# Varying a minibinder against the ferric uptake regulation protein

The target is the ferric uptake regulation protein from Pseudomonadota.

Target sequence: MGKRGEEMQTAVLAILRDIKSPHSAYTLLDRLQETYPKIAPPTVYRALAALVERGQIHRLESLNAYVACQSEAHHQASVLSICEDCGIVEETFEPDIFSRLSAALRKSGFSAQRHIIEVNGICASCGPAQAAV

Starting binder sequence: SDQEEKARILPKMKALLPKLRATLKYMEENNIAPDDIKVHANFIKEFASSVENSDKLSAKDMAKILKFGRQFLQVMQEEVAAAQ

Backbone model:
Amino acid sequence: MGKRGEEMQTAVLAILRDIKSPHSAYTLLDRLQETYPKIAPPTVYRALAALVERGQIHRLESLNAYVACQSEAHHQASVLSICEDCGIVEETFEPDIFSRLSAALRKSGFSAQRHIIEVNGICASCGPAQAAV
Amino acid sequence: SDQEEKARILPKMKALLPKLRATLKYMEENNIAPDDIKVHANFIKEFASSVENSDKLSAKDMAKILKFGRQFLQVMQEEVAAAQ
């Protein structure tokens, strides 16, 4: 993990923080190659993996996409809510839900090691117009 | 048309996938660039998923994925060559 890897992580994180909508690795690579035409694809993938490991971004499994974490508390106890209208992803810190889920699964002998909770719906910005239908 | 273009691209993606898999297997067996193995495996998994779900992709998306797959293969092959 060299200086070039740290620079790529910074660049990727800056893009994701600037836009709240999720970006696939392919979209991020395409955007980065417009600005940095010599970037090799594995460099971007390494940066994404490192950022996920450090809890600075989330990988959205349902979309094969990435979004920046909205909170300094980079815990596995976040629910990711995806707006079907505008694509904004909102992060909600819900440690009690994750604890109760783990406890429920343990009753049947399943030891949860990692939770992913993604919820599709309509955000507040889109909701009043959609709800009025 | 989008469907005609997809029919041209899909065989190229399908042909690339076994090359990606074979190169990764060789790297794993020979301990080449071990810090990168998980990264390469993750890309190949996403690439395979794109092949399998090509009916849900536009031709433009498929062309981008093919382009990146070729770039990824080239980097993996360079890592293999550097280890020899």
């Amino acid at each position: 993990m060299g200086k070039r890897g740290e620079e790529m992580q910074t660049a990727v994180l800056a893009i994701l923080r600037d836009i709240k909508s999720p970006h696939s690795a392919y979209t991020l690579l395409d955007r980065l190659q417009e600005t940095y035409p010599k970037i090799a694809p594995p460099t971007v993938y390494r940066a994404l993996a490192a950022l996920v490991e450090r809890g600075q971004i989330h990988r959205l499994e349902s979309l094969n996409a990435y979004v920046a974490c909205q909170s300094e508390a980079h815990h596995q106890a976040s629910v990711l809510s995806i707006c079907e209208d505008c694509g904004i992803v909102e992060e909600t810190f819900e440690p009690d839900i994750f604890s109760r889920l783990s406890a429920a699964l343990r009753k049947s002998g399943f030891s949860a090691q990692r939770h992913i909770i993604e919820v599709n719906g309509i955000c507040a910005s889109c909701g009043p117009a959609q709800a009025a239908v | 048309s989008d469907q005609e273009e997809k029919a041209r691209i899909l065989p190229k993606m399908k042909a690339l996938l076994p090359k990606l898999r074979a190169t990764l297997k060789y790297m794993e067996e020979n301990n080449i660039a071990p810090d990168d193995i998980k990264v390469h495996a993750n890309f190949i998994k996403e690439f395979a998923s794109s092949v399998e779900n090509s009916d849900k992709l536009s031709a433009k998306d498929m062309a981008k994925i093919l382009k990146f797959g070729r770039q990824f293969l080239q980097v993996m092959q360079e890592e293999v060559a550097a280890a020899q």

Every structure and every change in binding described here comes from computation, not from measurement.

## Trial 1: F43K

The starting binder is our first template, the design to which an edit is applied and compared. Its F43, on helix 2, rests against the target's Y26 and Y45. Under F43K, predicted affinity for the target goes down sharply. The variant cannot be placed reliably on the target, so its contacts are unknown. A flexible, charged lysine is probably a poor substitute for a ring lying between tyrosines, and the template keeps F43.

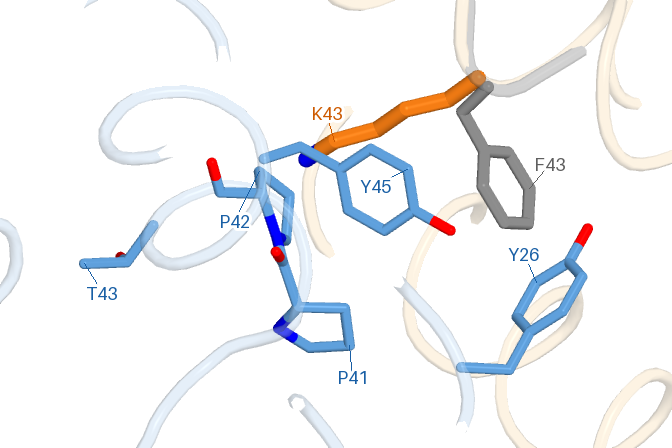
F43K, overlaid on the template's pose near target Y26 and Y45, with the old side chain gray, the new one orange and target residues blue. Dashes in these pictures mark polar contacts in a single prediction; a bond that most other predictions lack is treated as absent in the text.

## Trial 2: S50A

The binder's S50, on helix 2, only grazes the target's Y26. One would expect the S50A variant to bind about as tightly as the template. Alanine makes no lasting contact with the target, while binder V39 picks up target P42. The serine hydroxyl seems to contribute little here, but without a gain the template stays unchanged.

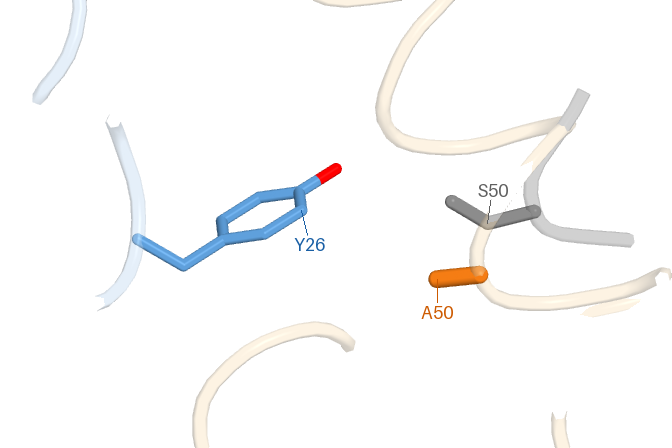
S50A beside the target's Y26.

## Trial 3: F68D

On helix 3, the binder's F68 lies against Y26, L29 and D30 of a target helix. The binder is changed by F68D, and what follows is a predicted impairment of binding. No dependable bound arrangement emerges. Aspartate removes a broad nonpolar surface and would bring a negative charge near target D30, either of which could account for the loss.

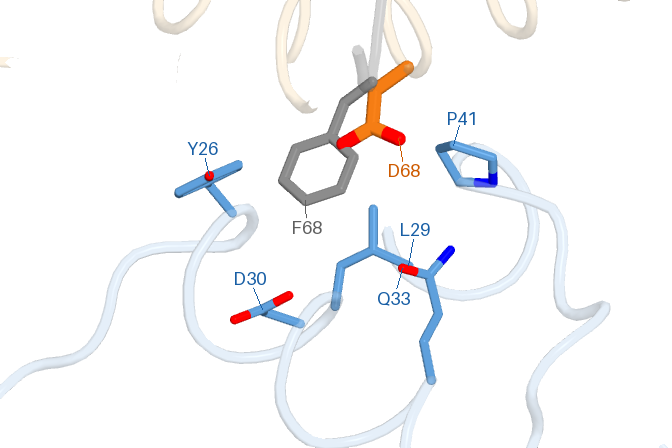
F68D with the target's Y26, L29 and D30.

## Trial 4: F68Y

F68Y adds a hydroxyl to the same binder ring, the one touching target Y26, L29 and D30. Applied to this binder, the edit is predicted to be beneficial for binding. Tyrosine still leans on target Y26 and L29, reaches P41 and forms a hydrogen bond with D30. Elsewhere, binder K45 comes near the similarly charged target R59.

Read alongside F68D, this suggests that the site rewards an aromatic ring, especially one whose tip can donate a hydrogen bond to the nearby acid. F68Y joins the template.

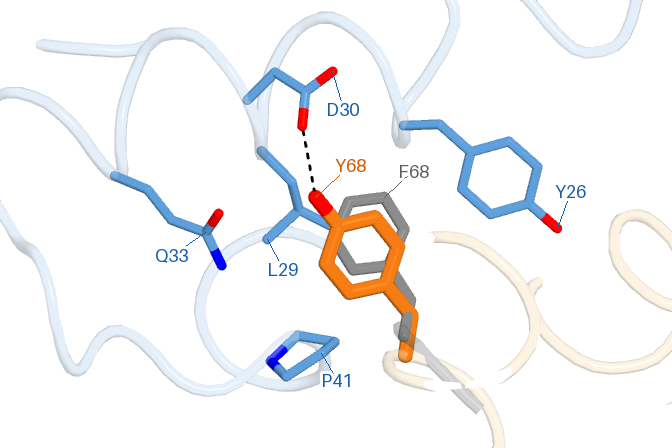
F68Y with the target's Y26, L29, D30 and P41.

## Trial 5: F47R

The binder's F47, on helix 2, is linked to target Y26 by a backbone hydrogen bond. Predicted binding with F47R holds roughly level. Arginine hydrogen-bonds to target Y45 instead, and binder Y68 settles against target D30. However, the salt bridges from binder K45 to target E61 and from binder E79 to target R46 disappear. Gains and losses may cancel, and F47 stays.

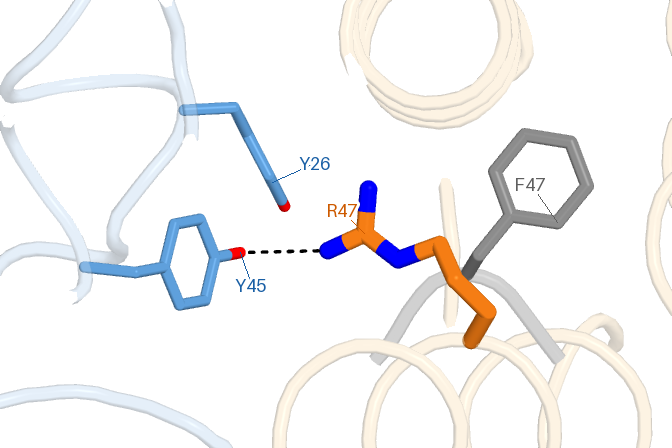
F47R near the target's Y26 and Y45.

## Trial 6: K45H

The binder's K45, on helix 2, has mixed surroundings: it forms a salt bridge with target E61 but sits close to the positive target R59. From the prediction, I'd call K45H neutral for binding. Histidine only brushes target R59 and N64, while binder N42 gains a hydrogen bond to target R59 and binder Y68 meets target Q33. Removing lysine plausibly gives up attraction and repulsion together, leaving little net change.

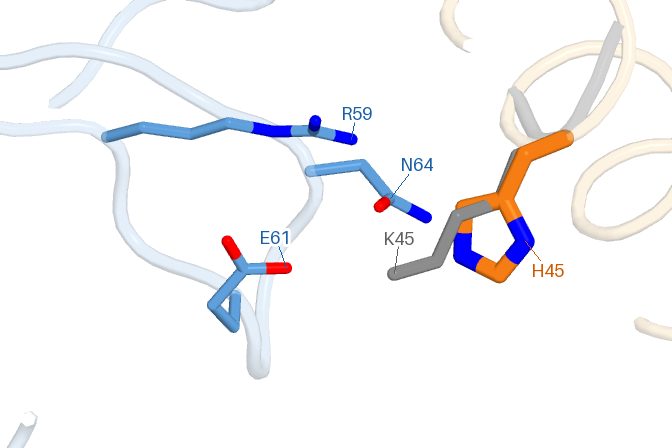
K45H with the target's R59, E61 and N64.

## Trial 7: I65T

The binder's I65, on helix 3, sits against target Y26. Under I65T, computed affinity goes down. Threonine still touches that tyrosine, so the contact partners alone do not explain the drop. It branches like isoleucine but is smaller and more polar, and may cover the ring less well. The template keeps I65.

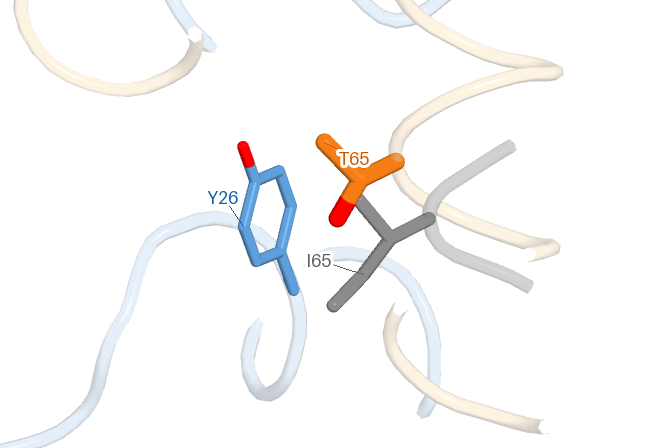
I65T beside the target's Y26.

## Trial 8: E46M

The binder's E46, on helix 2, forms a salt bridge with target R59, a hydrogen bond with target Y45 and a backbone hydrogen bond with target Y26. It also lies against the target's Y45 and N64. One would expect the E46M variant to bind far more weakly than the template. Its position on the target is too uncertain to interpret. Methionine has similar reach but no carboxylate, so losing the charge pairing and side-chain hydrogen bonding is the likely cause.

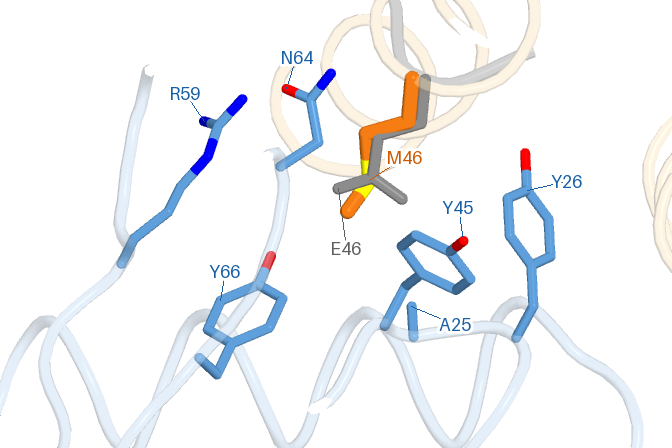
E46M among the target's Y26, Y45, R59 and N64.

## Trial 9: E46I

E46I puts a branched hydrocarbon in place of the same glutamate, with its ties to target Y26, Y45, R59 and N64. The modelled consequence is impaired binding. Isoleucine fits against target Y26 and N64 but loses the polar links, and binder N42 gains a hydrogen bond to target R59. The penalty is smaller than with methionine, yet both results suggest that nonpolar contact cannot replace the acid. Neither edit is kept.

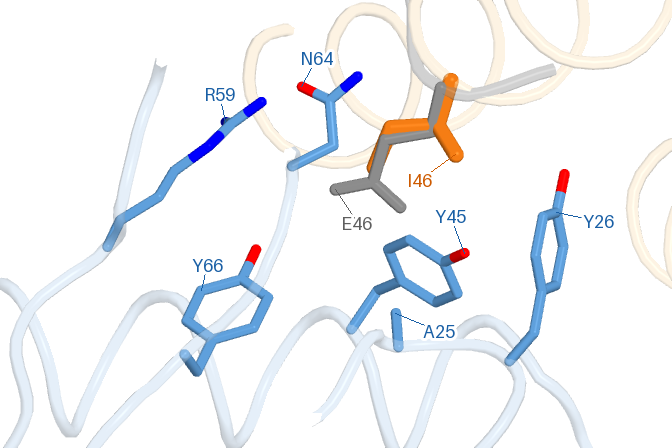
E46I among the target's Y26, Y45, R59 and N64.

## Trial 10: V39L

The binder's V39, on helix 2, nestles against target Y45 and R46. Applied to the template, V39L is predicted to be detrimental to binding. Leucine touches the same residues, so the contacts offer no clear explanation. Perhaps the space suits compact valine and accommodates a longer side chain awkwardly. V39 stays.

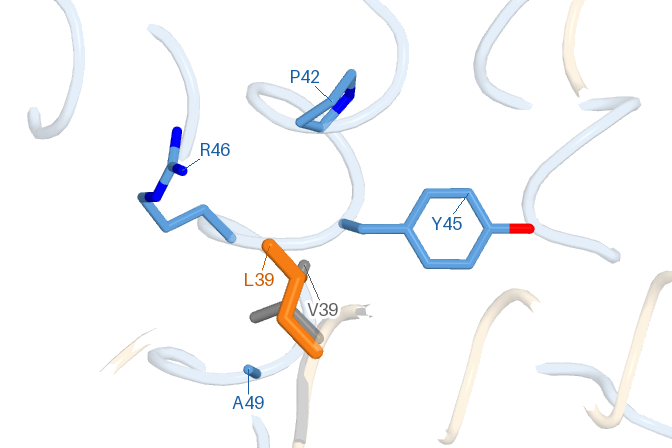
V39L with the target's Y45 and R46.

## Trial 11: K45D

K45D reverses the charge of the binder lysine that pairs with target E61 and lies near target R59. Binding with K45D holds in the prediction. Aspartate finds no stable partner on the target, although binder N42 now rests against target R59. Tolerance of a charge reversal suggests that the lysine contributes little overall, and the template is unchanged.

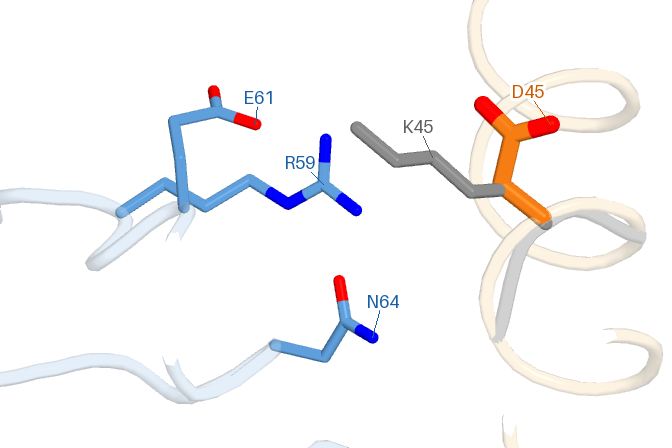
K45D with the target's R59, E61 and N64.

## Trial 12: V75Y

The binder's V75, on helix 3, touches target P42. I'd call V75Y a loser for predicted binding. Tyrosine retains that contact and hydrogen-bonds to target R46, but binder E79 loses its salt bridge to the same arginine. Binder N42 also gains a hydrogen bond to target R59, and binder Y68 contacts target Q33. The bulky ring may disrupt a charge pair worth more than these additions, so new contacts need not mean a better design. V75 stays.

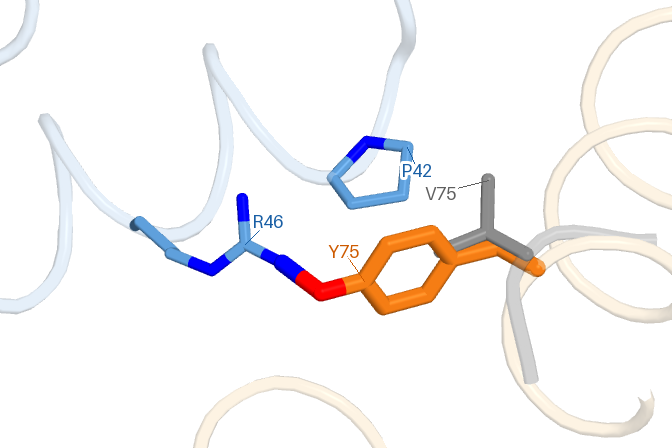
V75Y near the target's P42 and R46.

## Trial 13: N42T

The binder's N42, on helix 2, makes only glancing contact with target Y45 and R59 in the template. Under N42T, predicted affinity goes up substantially. Threonine now sits against target Y45. Its methyl group probably offers the ring a better surface than asparagine's polar amide does, turning a marginal position into a useful one. The template now carries N42T as well as F68Y.

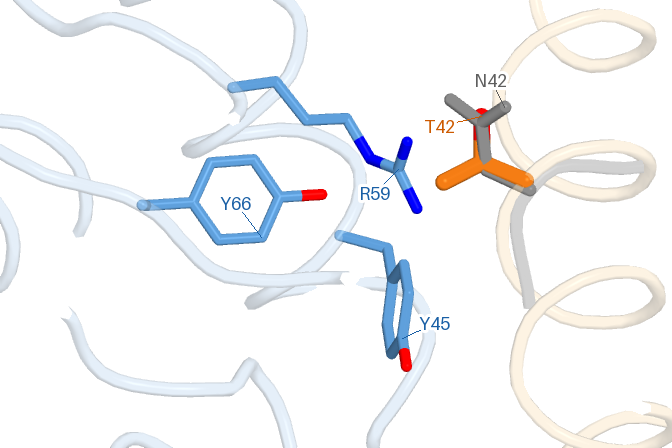
N42T with the target's Y45, R59 and Y66.

## Trial 14: S49T

The binder's S49, on helix 2, hydrogen-bonds to target N64. One would expect the S49T variant to bind about as well as the template. Threonine loses the hydrogen bond and only skims that asparagine. The bond may be worth little, as is common where water can take over as partner. The template keeps S49.

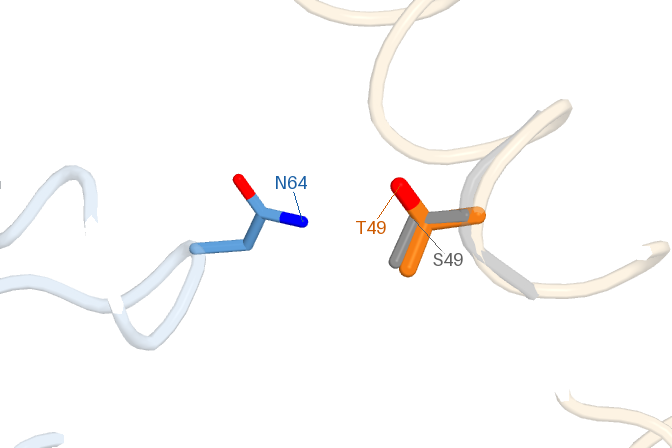
S49T beside the target's N64.

## Trial 15: I65L

The binder is changed by I65L, which moves the branch point of the helix 3 side chain resting on target Y26. What follows in the model is weaker binding. Leucine still meets that tyrosine, as binder D61 now does, while binder V39 gains target P42 and binder Y68 presses on target D30. However, binder E46 loses its backbone hydrogen bond with target Y26, its packing against target Y45 and its salt bridge with target R59.

A change of shape on helix 3 may therefore shift how helix 2 sits. With threonine also disfavored, isoleucine seems to matter for both its shape and its nonpolar bulk, and it stays.

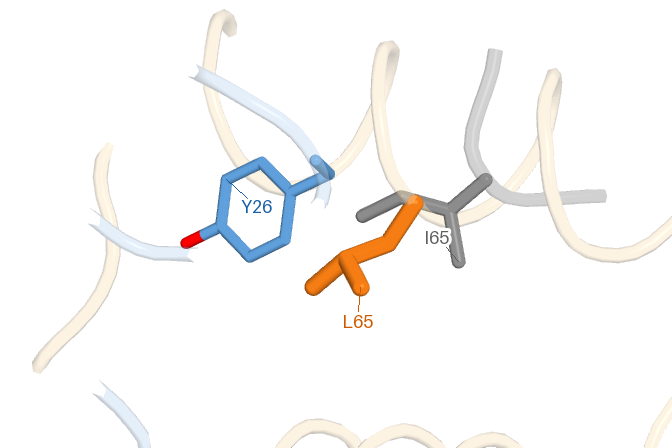
I65L beside the target's Y26.

## Trial 16: D36W

The binder's D36, early in helix 2, forms a salt bridge with target R46. Applied to this binder, D36W is predicted to be neutral for binding. Tryptophan lies against the arginine instead. Aromatic rings can interact favorably with arginine, so the new contact may roughly repay the lost charge pair. The edit is not carried forward.

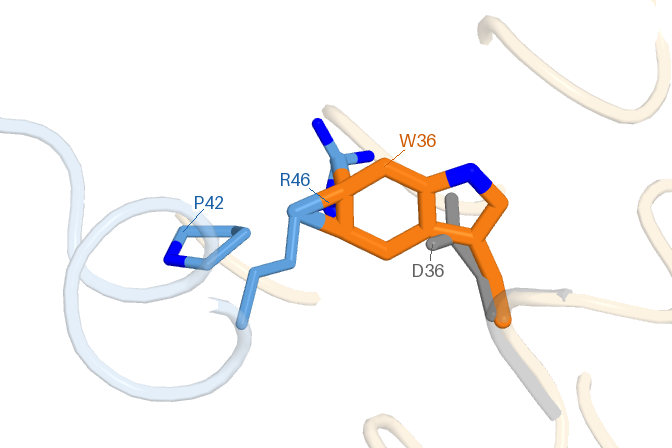
D36W near the target's P42 and R46.

## Trial 17: K45S

K45S puts a small, uncharged residue in place of the binder lysine, still paired with target E61 and close to target R59. Computed binding with K45S holds about steady. Serine has no persistent target contact, and binder E46 loses its backbone hydrogen bond with target Y26 at no evident cost. As with histidine and aspartate, the lysine appears dispensable, though replacing it brings no gain and it stays.

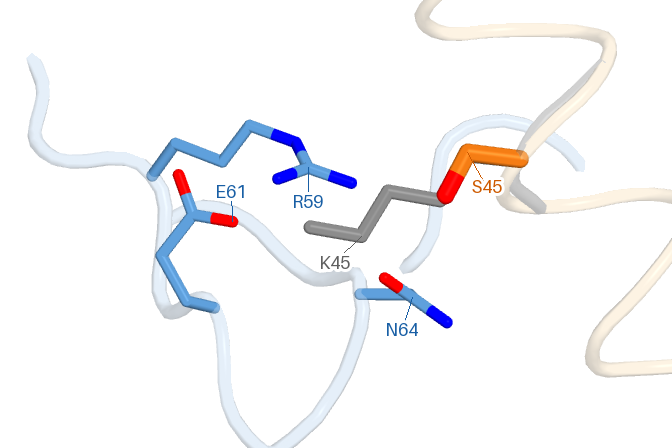
K45S with the target's R59, E61 and N64.

## Trial 18: E46D

E46D shortens by one carbon the helix 2 acid that engages target Y26, Y45, R59 and N64. On the prediction, I'd call E46D a winner for binding. Aspartate keeps the salt bridge to target R59, the hydrogen bond and packing with target Y45, and the backbone hydrogen bond with target Y26. It gives up target N64 and rests against target Y26, while binder T42 gains contact with target R59.

Unlike methionine and isoleucine, aspartate preserves the carboxylate, and its shorter reach may let the helix sit more snugly. E46D joins the template.

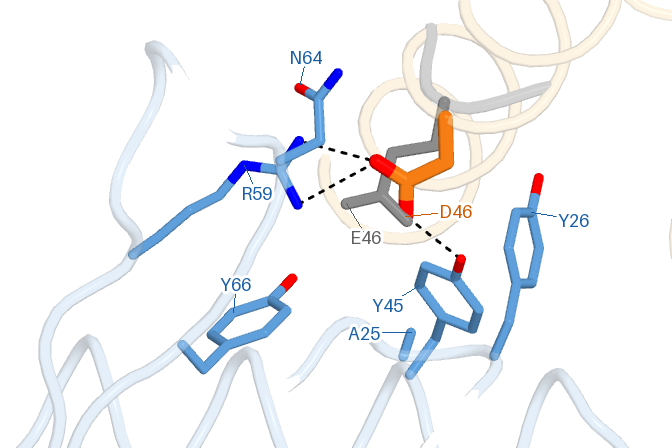
E46D among the target's Y26, Y45, R59 and N64.

## The final design and what the target wants

The best design combines F68Y, N42T and E46D. It is predicted to bind far better than the starting binder, and its interface is modelled with confidence.

Final sequence: SDQEEKARILPKMKALLPKLRATLKYMEENNIAPDDIKVHATFIKDFASSVENSDKLSAKDMAKILKYGRQFLQVMQEEVAAAQ

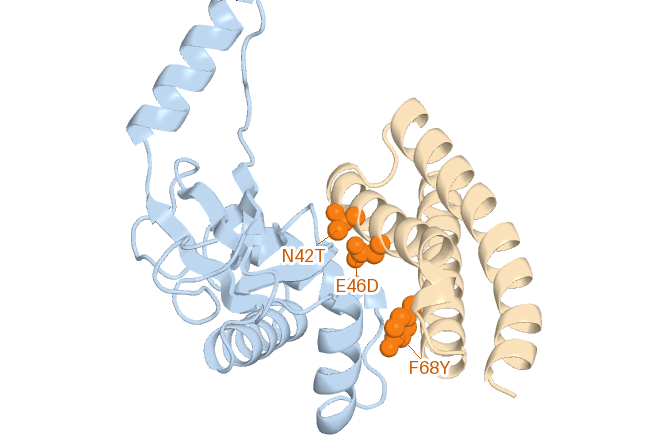
The whole final complex, with the target pale blue, the binder pale orange and the edited side chains T42, D46 and Y68 as orange spheres.

The predictions favor a binder that covers the target's Y26, Y45, P41 and P42 with well-fitting side chains and pairs with the charges around them. On binder helix 2, that means compact valine at 39, threonine at 42 and an aromatic ring at 43, all against target Y45. Binder position 46 calls for an acid, preferably aspartate, to engage target Y45 and R59.

On binder helix 3, they favor isoleucine at 65 against target Y26, tyrosine at 68 for its ring and its hydrogen bond to target D30, and a small nonpolar residue at 75 against target P42. Binder Q71 and F72 add packing, and binder K64 and E79 pair with target D30 and R46 respectively, though no trial tests these positions directly.

Binder positions 36, 45, 47, 49 and 50 tolerate the replacements tried without a clear gain. The binder changes to avoid, according to the predictions, are trading the rings at 43 or 68 for charged residues, making 46 nonpolar, enlarging 39 or 75, and altering the shape or polarity of 65.